# Minibinder variants against a Chloroflexota phytase-like domain-containing protein

Target sequence: MEGEAGRRYHLYDRSDQLLLVADQGSPWLPEAPQVLFARPDGERVATMDLPRPDDRRPDKKQNYAVIYEHAVYALITALDLSSGTGALRPPPAAAGATFDRLVIEVEGQKWLGLCWTGGEGPLLILYDIEASDLSPSVDAEAADLPEPIGLLEVGTGDFDFDLTLPAGRLAQGPLLGLALVFLVDGIAP

Starting binder: SPIEVLHVIAPPPPRKNLTPQERAEIREFRDLKAEYRMALYAGKDFPPEKYARLEELYEKVKEYAKQ

Here is the predicted structure of the unmutated complex.
């Protein structure tokens, strides 16, 4: 049931096949919280460390490493570079969130996720910044942004989130996708 | 389509009594919606015939959700 202690997310493909489950709230490490990723049969395949609640600060970089097969699969850096400079700046991704973007290093690629919660917009827009020669600190309102490579949005029907990723670009796209959902939704108490 | 469409949450169980045709239409709807949303944020035109199909599928899928 939604709203239970600890967060649990189910990721499905376009054909409603369950691919991956993320679970926060492992009781065995309360001082070092982490997200566990498991296949539908319960086989644990990955983890993501979370900062302790008392270590989260509004102006600090937060690094999240997704560990898969005993190695860093993705490194996600949450940054809060929001300037508050314009009347049309996007609001923070979620209430209480301390970041406006994610820098994602995954499978030799570097992406930027810009957080956007302005009513009708997506929750996260993904860009390939290495191919675009974009700085991670780009001003989203002032820059000519390239074509997005992915989106995270409020879900359709009974789902809470819909996620669009580039096909064939990642060997473990569902893993990255679910980690991103957790960060966008799960950090905002 | 060169995109991968995924859905996330602990929702009510998906409808299990859908016909193969209904399942195919839901997949087509999801793919086409994702394509439309990507085009929207890329500032690209979306073909009018695809938009008409998207609207048709939306009405069908909405009825399937009532089962």

Binding was never measured; every structure and outcome here is a computed prediction.

## P11N

With P11N, the binder was predicted to outperform the starting design. Loop residue P11 had made no lasting contact, whereas asparagine lay against target R7 and hydrogen-bonded to the backbone of target R8. Unlike proline, it has a backbone NH to donate, which probably helped extend the binder's strand pairing. This variant became the reference, the best design so far.

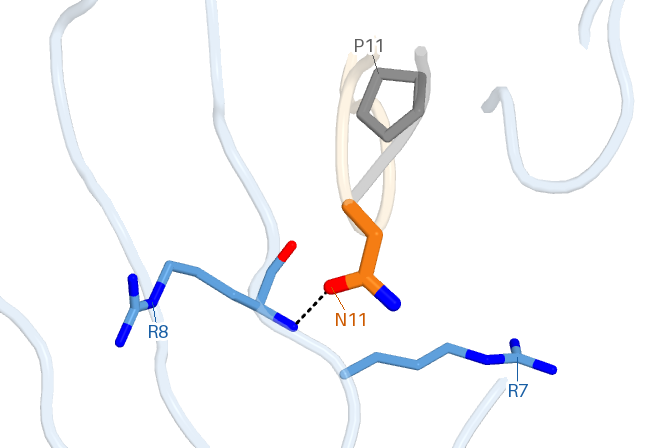
P11N near target R7 and R8, with the old binder overlaid on the new pose, the old side chain gray, the new one orange and target residues blue. Throughout, dashed lines are the polar contacts of just the one model drawn; only those that persist from model to model count as bonds in the text.

## L6M + R27H + A42I

L6M + R27H + A42I rendered the binder far weaker in the prediction and was dropped. On the strand, M6 exchanged target D13 for L165 and P174. On the first helix, H27 gained hydrogen bonds to target R14 and S15, and I42 reached target P148. These mostly added contacts did not explain the decline.

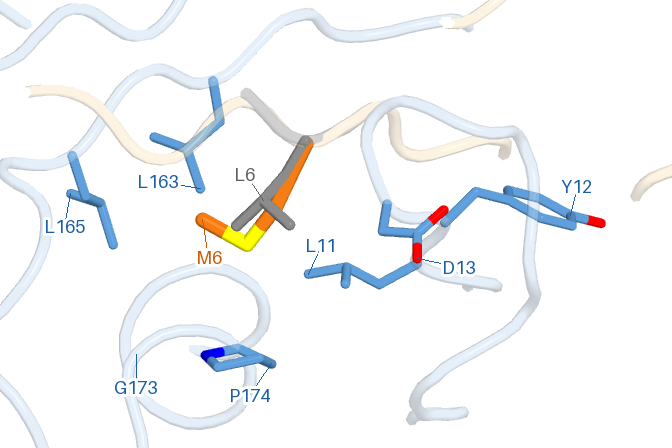
L6M among target L11, L163, L165 and P174.

## I9V + A10K + D31E + E59A

Predicted binding after I9V + A10K + D31E + E59A was stronger, and all four edits entered the reference. K10, at the strand's end, formed a salt bridge with target D185 despite the nearby positive R7. V9 retained contact with target Y12, E31 preserved the salt bridge to target R14, and position 59 stayed off the interface. The new charge pair was a plausible but unisolated contributor.

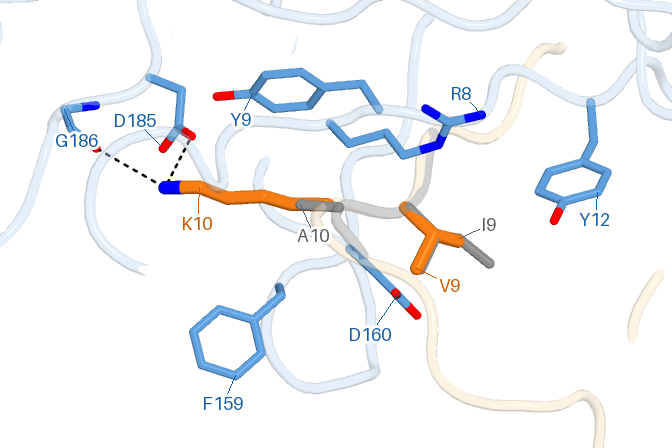
A10K and I9V near target Y9, Y12, F159 and D185.

## H7N + R27A + A34G + K44E

Computed binding fell sharply with H7N + R27A + A34G + K44E, so the reference stood. Loop residue K44 had paired with target E147; glutamate put like charges together instead. A27 largely let go of target R14, and N7 traded side-chain contact with target Y12 for F159 and a hydrogen bond to D162. G34 may also have loosened the helix.

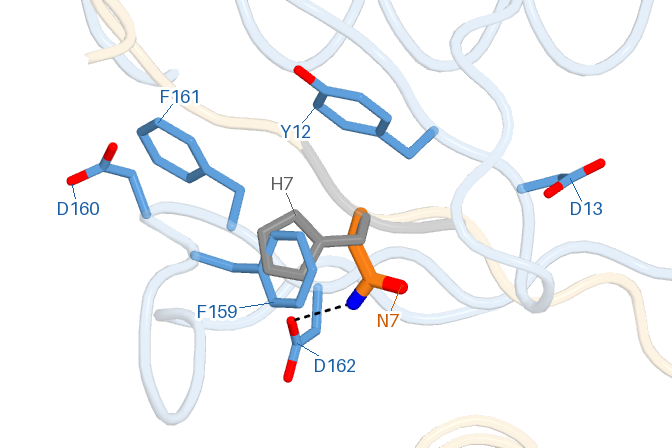
H7N near target Y12, F159 and D162.

## E31M + M38F + V61G

When E31M + M38F + V61G was introduced, modelled binding declined steeply, and the variant was discarded. M31 could not keep the salt bridge to target R14. Flexible M38 had spanned target I149, G150, L151 and T164; the rigid phenylalanine gained P148 but lost G150 and T164, suggesting a poorer fit. G61, on the second helix, gave up a marginal contact with target T156.

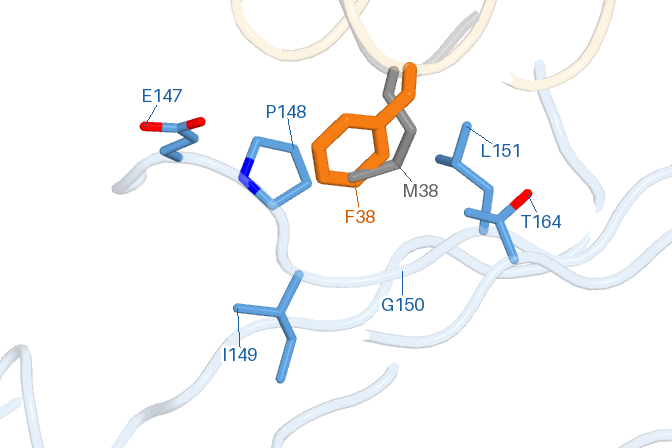
M38F beside target P148, I149, G150, L151 and T164.

## S1G + L6I + N11H + R27Y

S1G + L6I + N11H + R27Y was predicted to be strongly unfavorable and was not kept. I6 lost target D13, and G1 lost faint terminal contacts. H11 retained backbone pairing with target R8 but lacked asparagine's additional hydrogen bond, while Y27 no longer bonded to the backbone of target R14. These small losses may have added up.

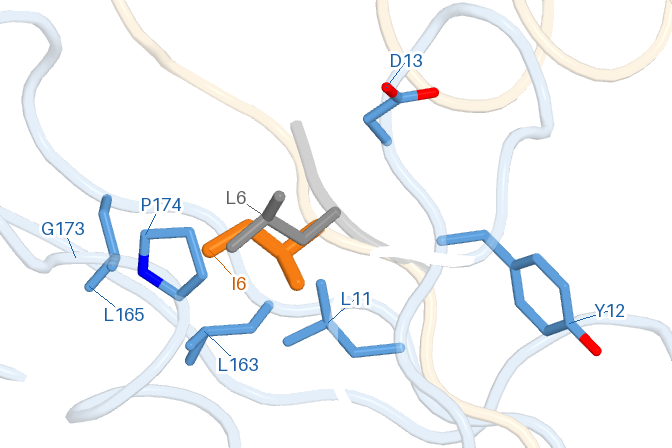
L6I near target L11, D13 and L163.

## E4A + F29I + Y41F

With E4A + F29I + Y41F, the binder underperformed the reference in the model and was set aside. A4 kept its backbone pairing with target L165, and F41 met the same target P122, I125 and L151 as tyrosine. The clearest local loss was at helix position 29, where isoleucine failed to reach target T156 as phenylalanine had.

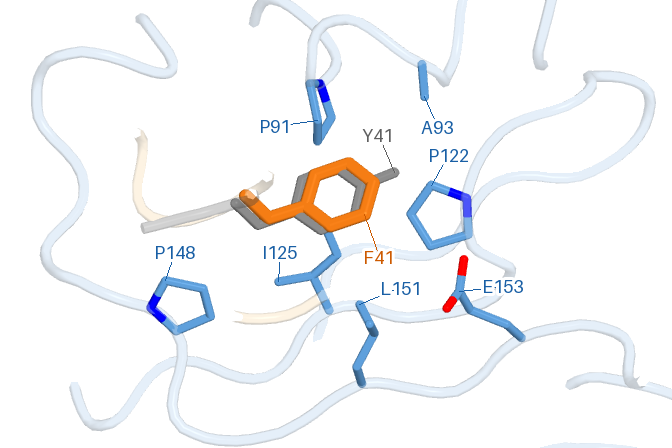
Y41F beside target P122, I125 and L151.

## Q67R

Q67R made the binder a stronger predicted partner and was carried forward. Neither residue at this C-terminal position contacted the target consistently. Elsewhere, binder S1 and V5 gained contacts with target R14 while binder R27 lost them, but these distant shifts offered no clear explanation.

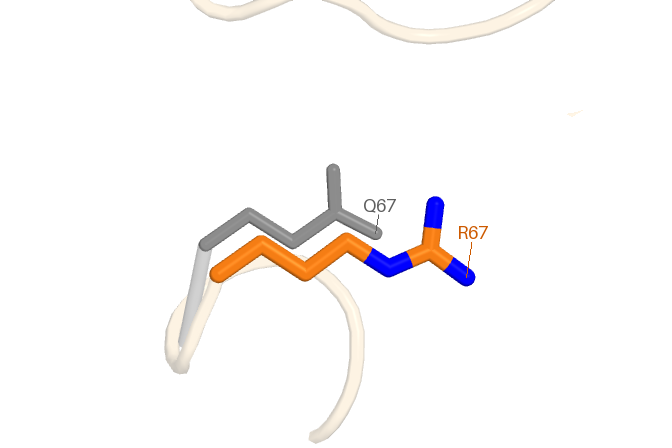
Q67R, with no target residue close enough to draw.

## V5F + R37H + A42V

Expected binding after V5F + R37H + A42V was much weaker, leaving the reference unchanged. F5 remained backbone-paired with target R14 but lost valine's close fit against it, and binder S1 and I3 also lost their bonds to R14. On the helix, H37 replaced a salt bridge to target E153 with a hydrogen bond, while V42 still touched target E147.

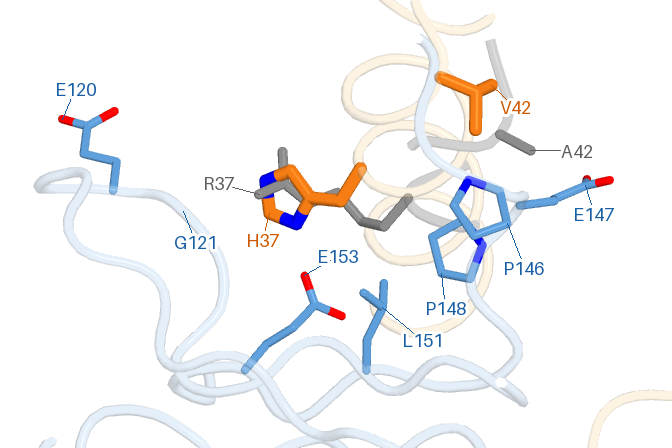
R37H and A42V near target E147, P148, L151 and E153.

## P2W + V8T + M38V

Predicted binding dropped heavily with P2W + V8T + M38V, which was rejected. V8 had nestled among target Y9, L11, F161, L178 and V181. Threonine, similar in size but polar, retained only backbone pairing, suggesting that this pocket needs a nonpolar occupant. The short V38 only grazed methionine's patch, and W2 kept proline's backbone bond to target A167.

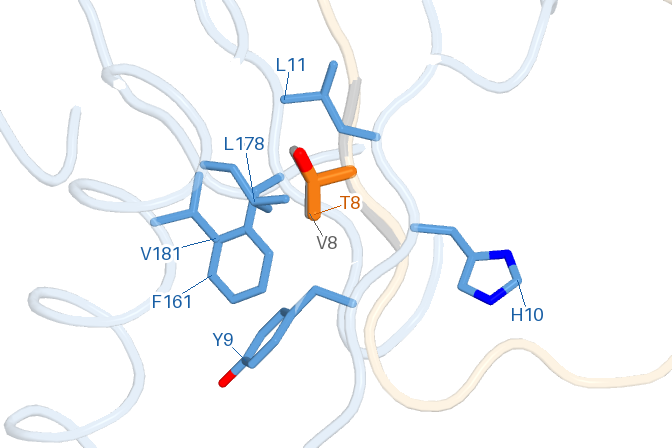
V8T among target Y9, L11, F161, L178 and V181.

## E4L

When E4L was introduced alone, computed binding declined, and E4 stayed. Both residues paired with and rested against target L165, so the added hydrophobicity brought no new contact. Binder S1 and V5 lost contacts with target R14; removing a negative charge near that arginine may have contributed.

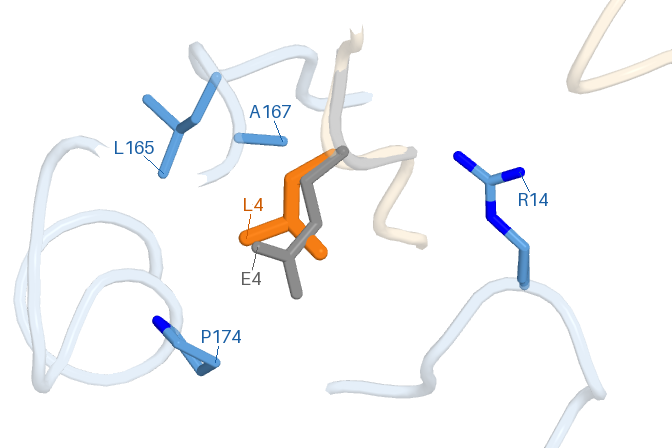
E4L near target R14, L165 and A167.

## I26G

I26G had essentially no predicted effect and was not adopted. This helix position made no sustained target contact with either residue. Binder K33 lost a hydrogen bond to the backbone of target V154, apparently at little cost.

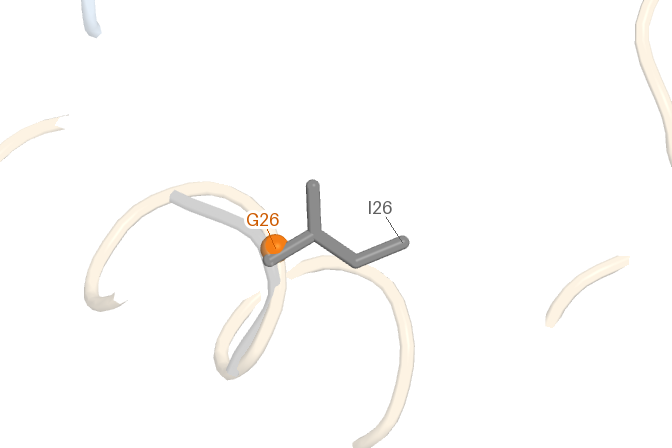
I26G, with no target residue within drawing range.

## H7L

Carrying H7L, the binder fell short of the reference in the prediction, so H7 was retained. Leucine preserved pairing and contact with target Y12 and also touched D160, but binder S1 and V5 disengaged from target R14. Histidine's polar ring may better suit a site bordered by aspartates.

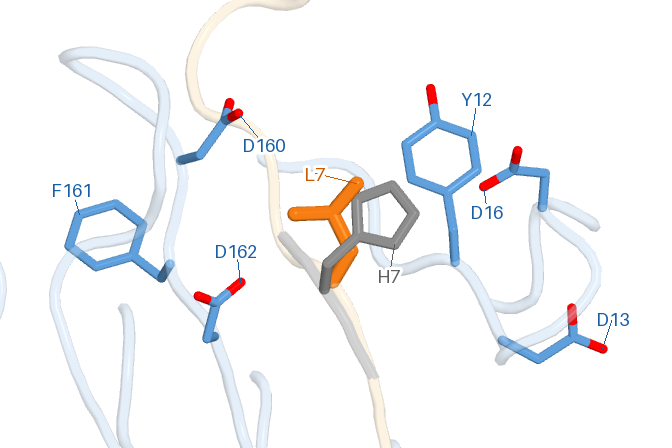
H7L near target Y12, D16, D160 and D162.

## E4D + V9I + K10A

E4D + V9I + K10A left modelled binding about the same, and the reference was kept. A10 gave up the salt bridge to target D185, D4 gained one with target R14, and I9 behaved like valine. Either the gain offset the loss, or neither bridge mattered much.

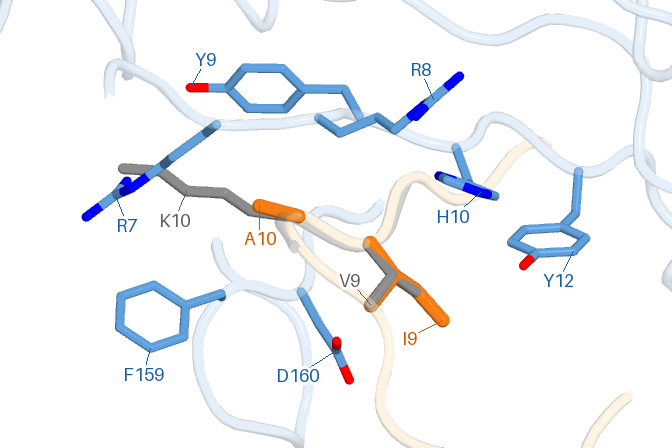
K10A and V9I near target R7, Y9, Y12 and F159.

## P13G + R37M + F46Y

Predicted binding after P13G + R37M + F46Y was stronger, making this the reference. Loop positions 13 and 46 remained off the interface. M37 still lay against target E153 without arginine's salt bridge, but binder K33 took up that pairing and binder R30 gained one with target D162. Position 37 therefore appeared not to need a charge, although no edit could be credited individually.

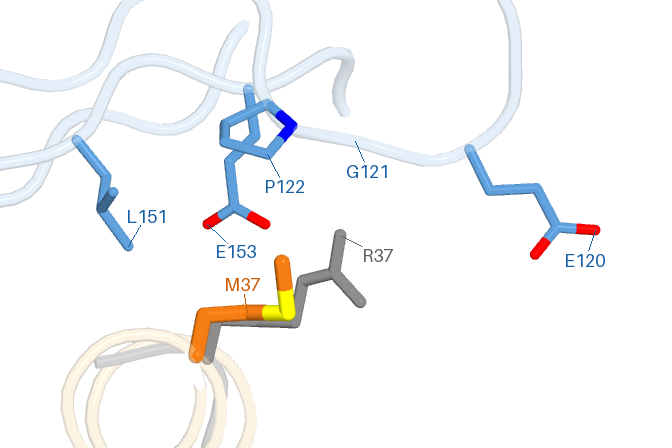
R37M beside target L151 and E153.

## E4A + V5P + L6Q

Computed binding went down with E4A + V5P + L6Q, and the edits were dropped. All three strand positions kept their backbone bonds, but Q6 lost target D13 and placed a polar amide against target L11 and L163, a likely mismatch. Further along, binder K10 shifted its backbone bonding from target F159 to D160.

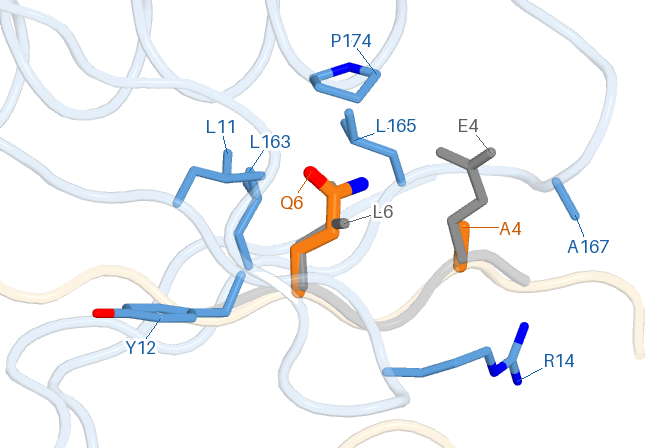
L6Q and E4A near target L11, L163, L165 and A167.

## K10N + N11Q + P12S + E31Q

When K10N + N11Q + P12S + E31Q was introduced, predicted binding deteriorated greatly, so the reference held. N10 lost the D185 salt bridge and F159 pairing on the target, Q11 lost its bonds to target R8, and S12 left target H10. This end of the strand apparently came loose. Q31 also reduced the salt bridge with target R14 to a hydrogen bond.

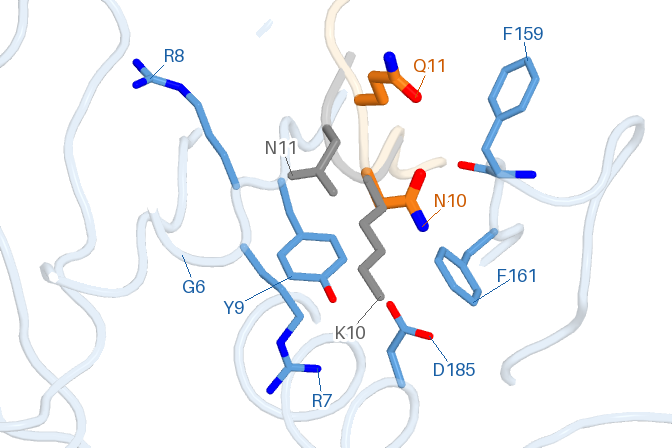
K10N and N11Q near target R7, R8, Y9, F159 and D185.

## Final design and target preferences

The best design carried I9V + A10K + P11N + P13G + D31E + R37M + F46Y + E59A + Q67R. It was predicted to bind far better than the start, with a confidently modelled interface.

Final binder: SPIEVLHVVKNPGPRKNLTPQERAEIREFRELKAEYMMALYAGKDYPPEKYARLEELYAKVKEYAKR

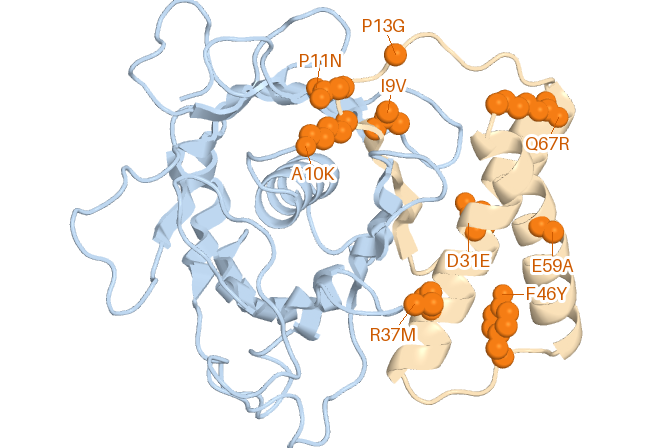
The final complex, with the target pale blue, the binder pale orange and side chains that differ from the start as orange spheres.

The predictions favored a binder strand, residues 2–11, paired with target backbone on both sides, along R8–R14 and F159–A167. They favored nonpolar V8 in the pocket around target F161, L6 against target L11 and L163, histidine at 7, and asparagine over proline at 11. An acidic residue at 4 and lysine or alanine at 10 were compatible with good predicted binding.

On the helical face, the favored design placed flexible M38 across target P148–L151 and T164, with aromatic F29 and Y41 against target T156 and P122, respectively. Its charges complemented the target's: E31 with target R14, R27 and R30 with target D16, K33 with target E153 and D162, and K44 with target E147.

The predictions argued against leucine at 4 or 7. Variants with polar residues at 6 or 8, aromatic or short residues at 38, an uncharged 31 or an acidic 44 also fared worse, though those warnings came from combined edits and are less certain.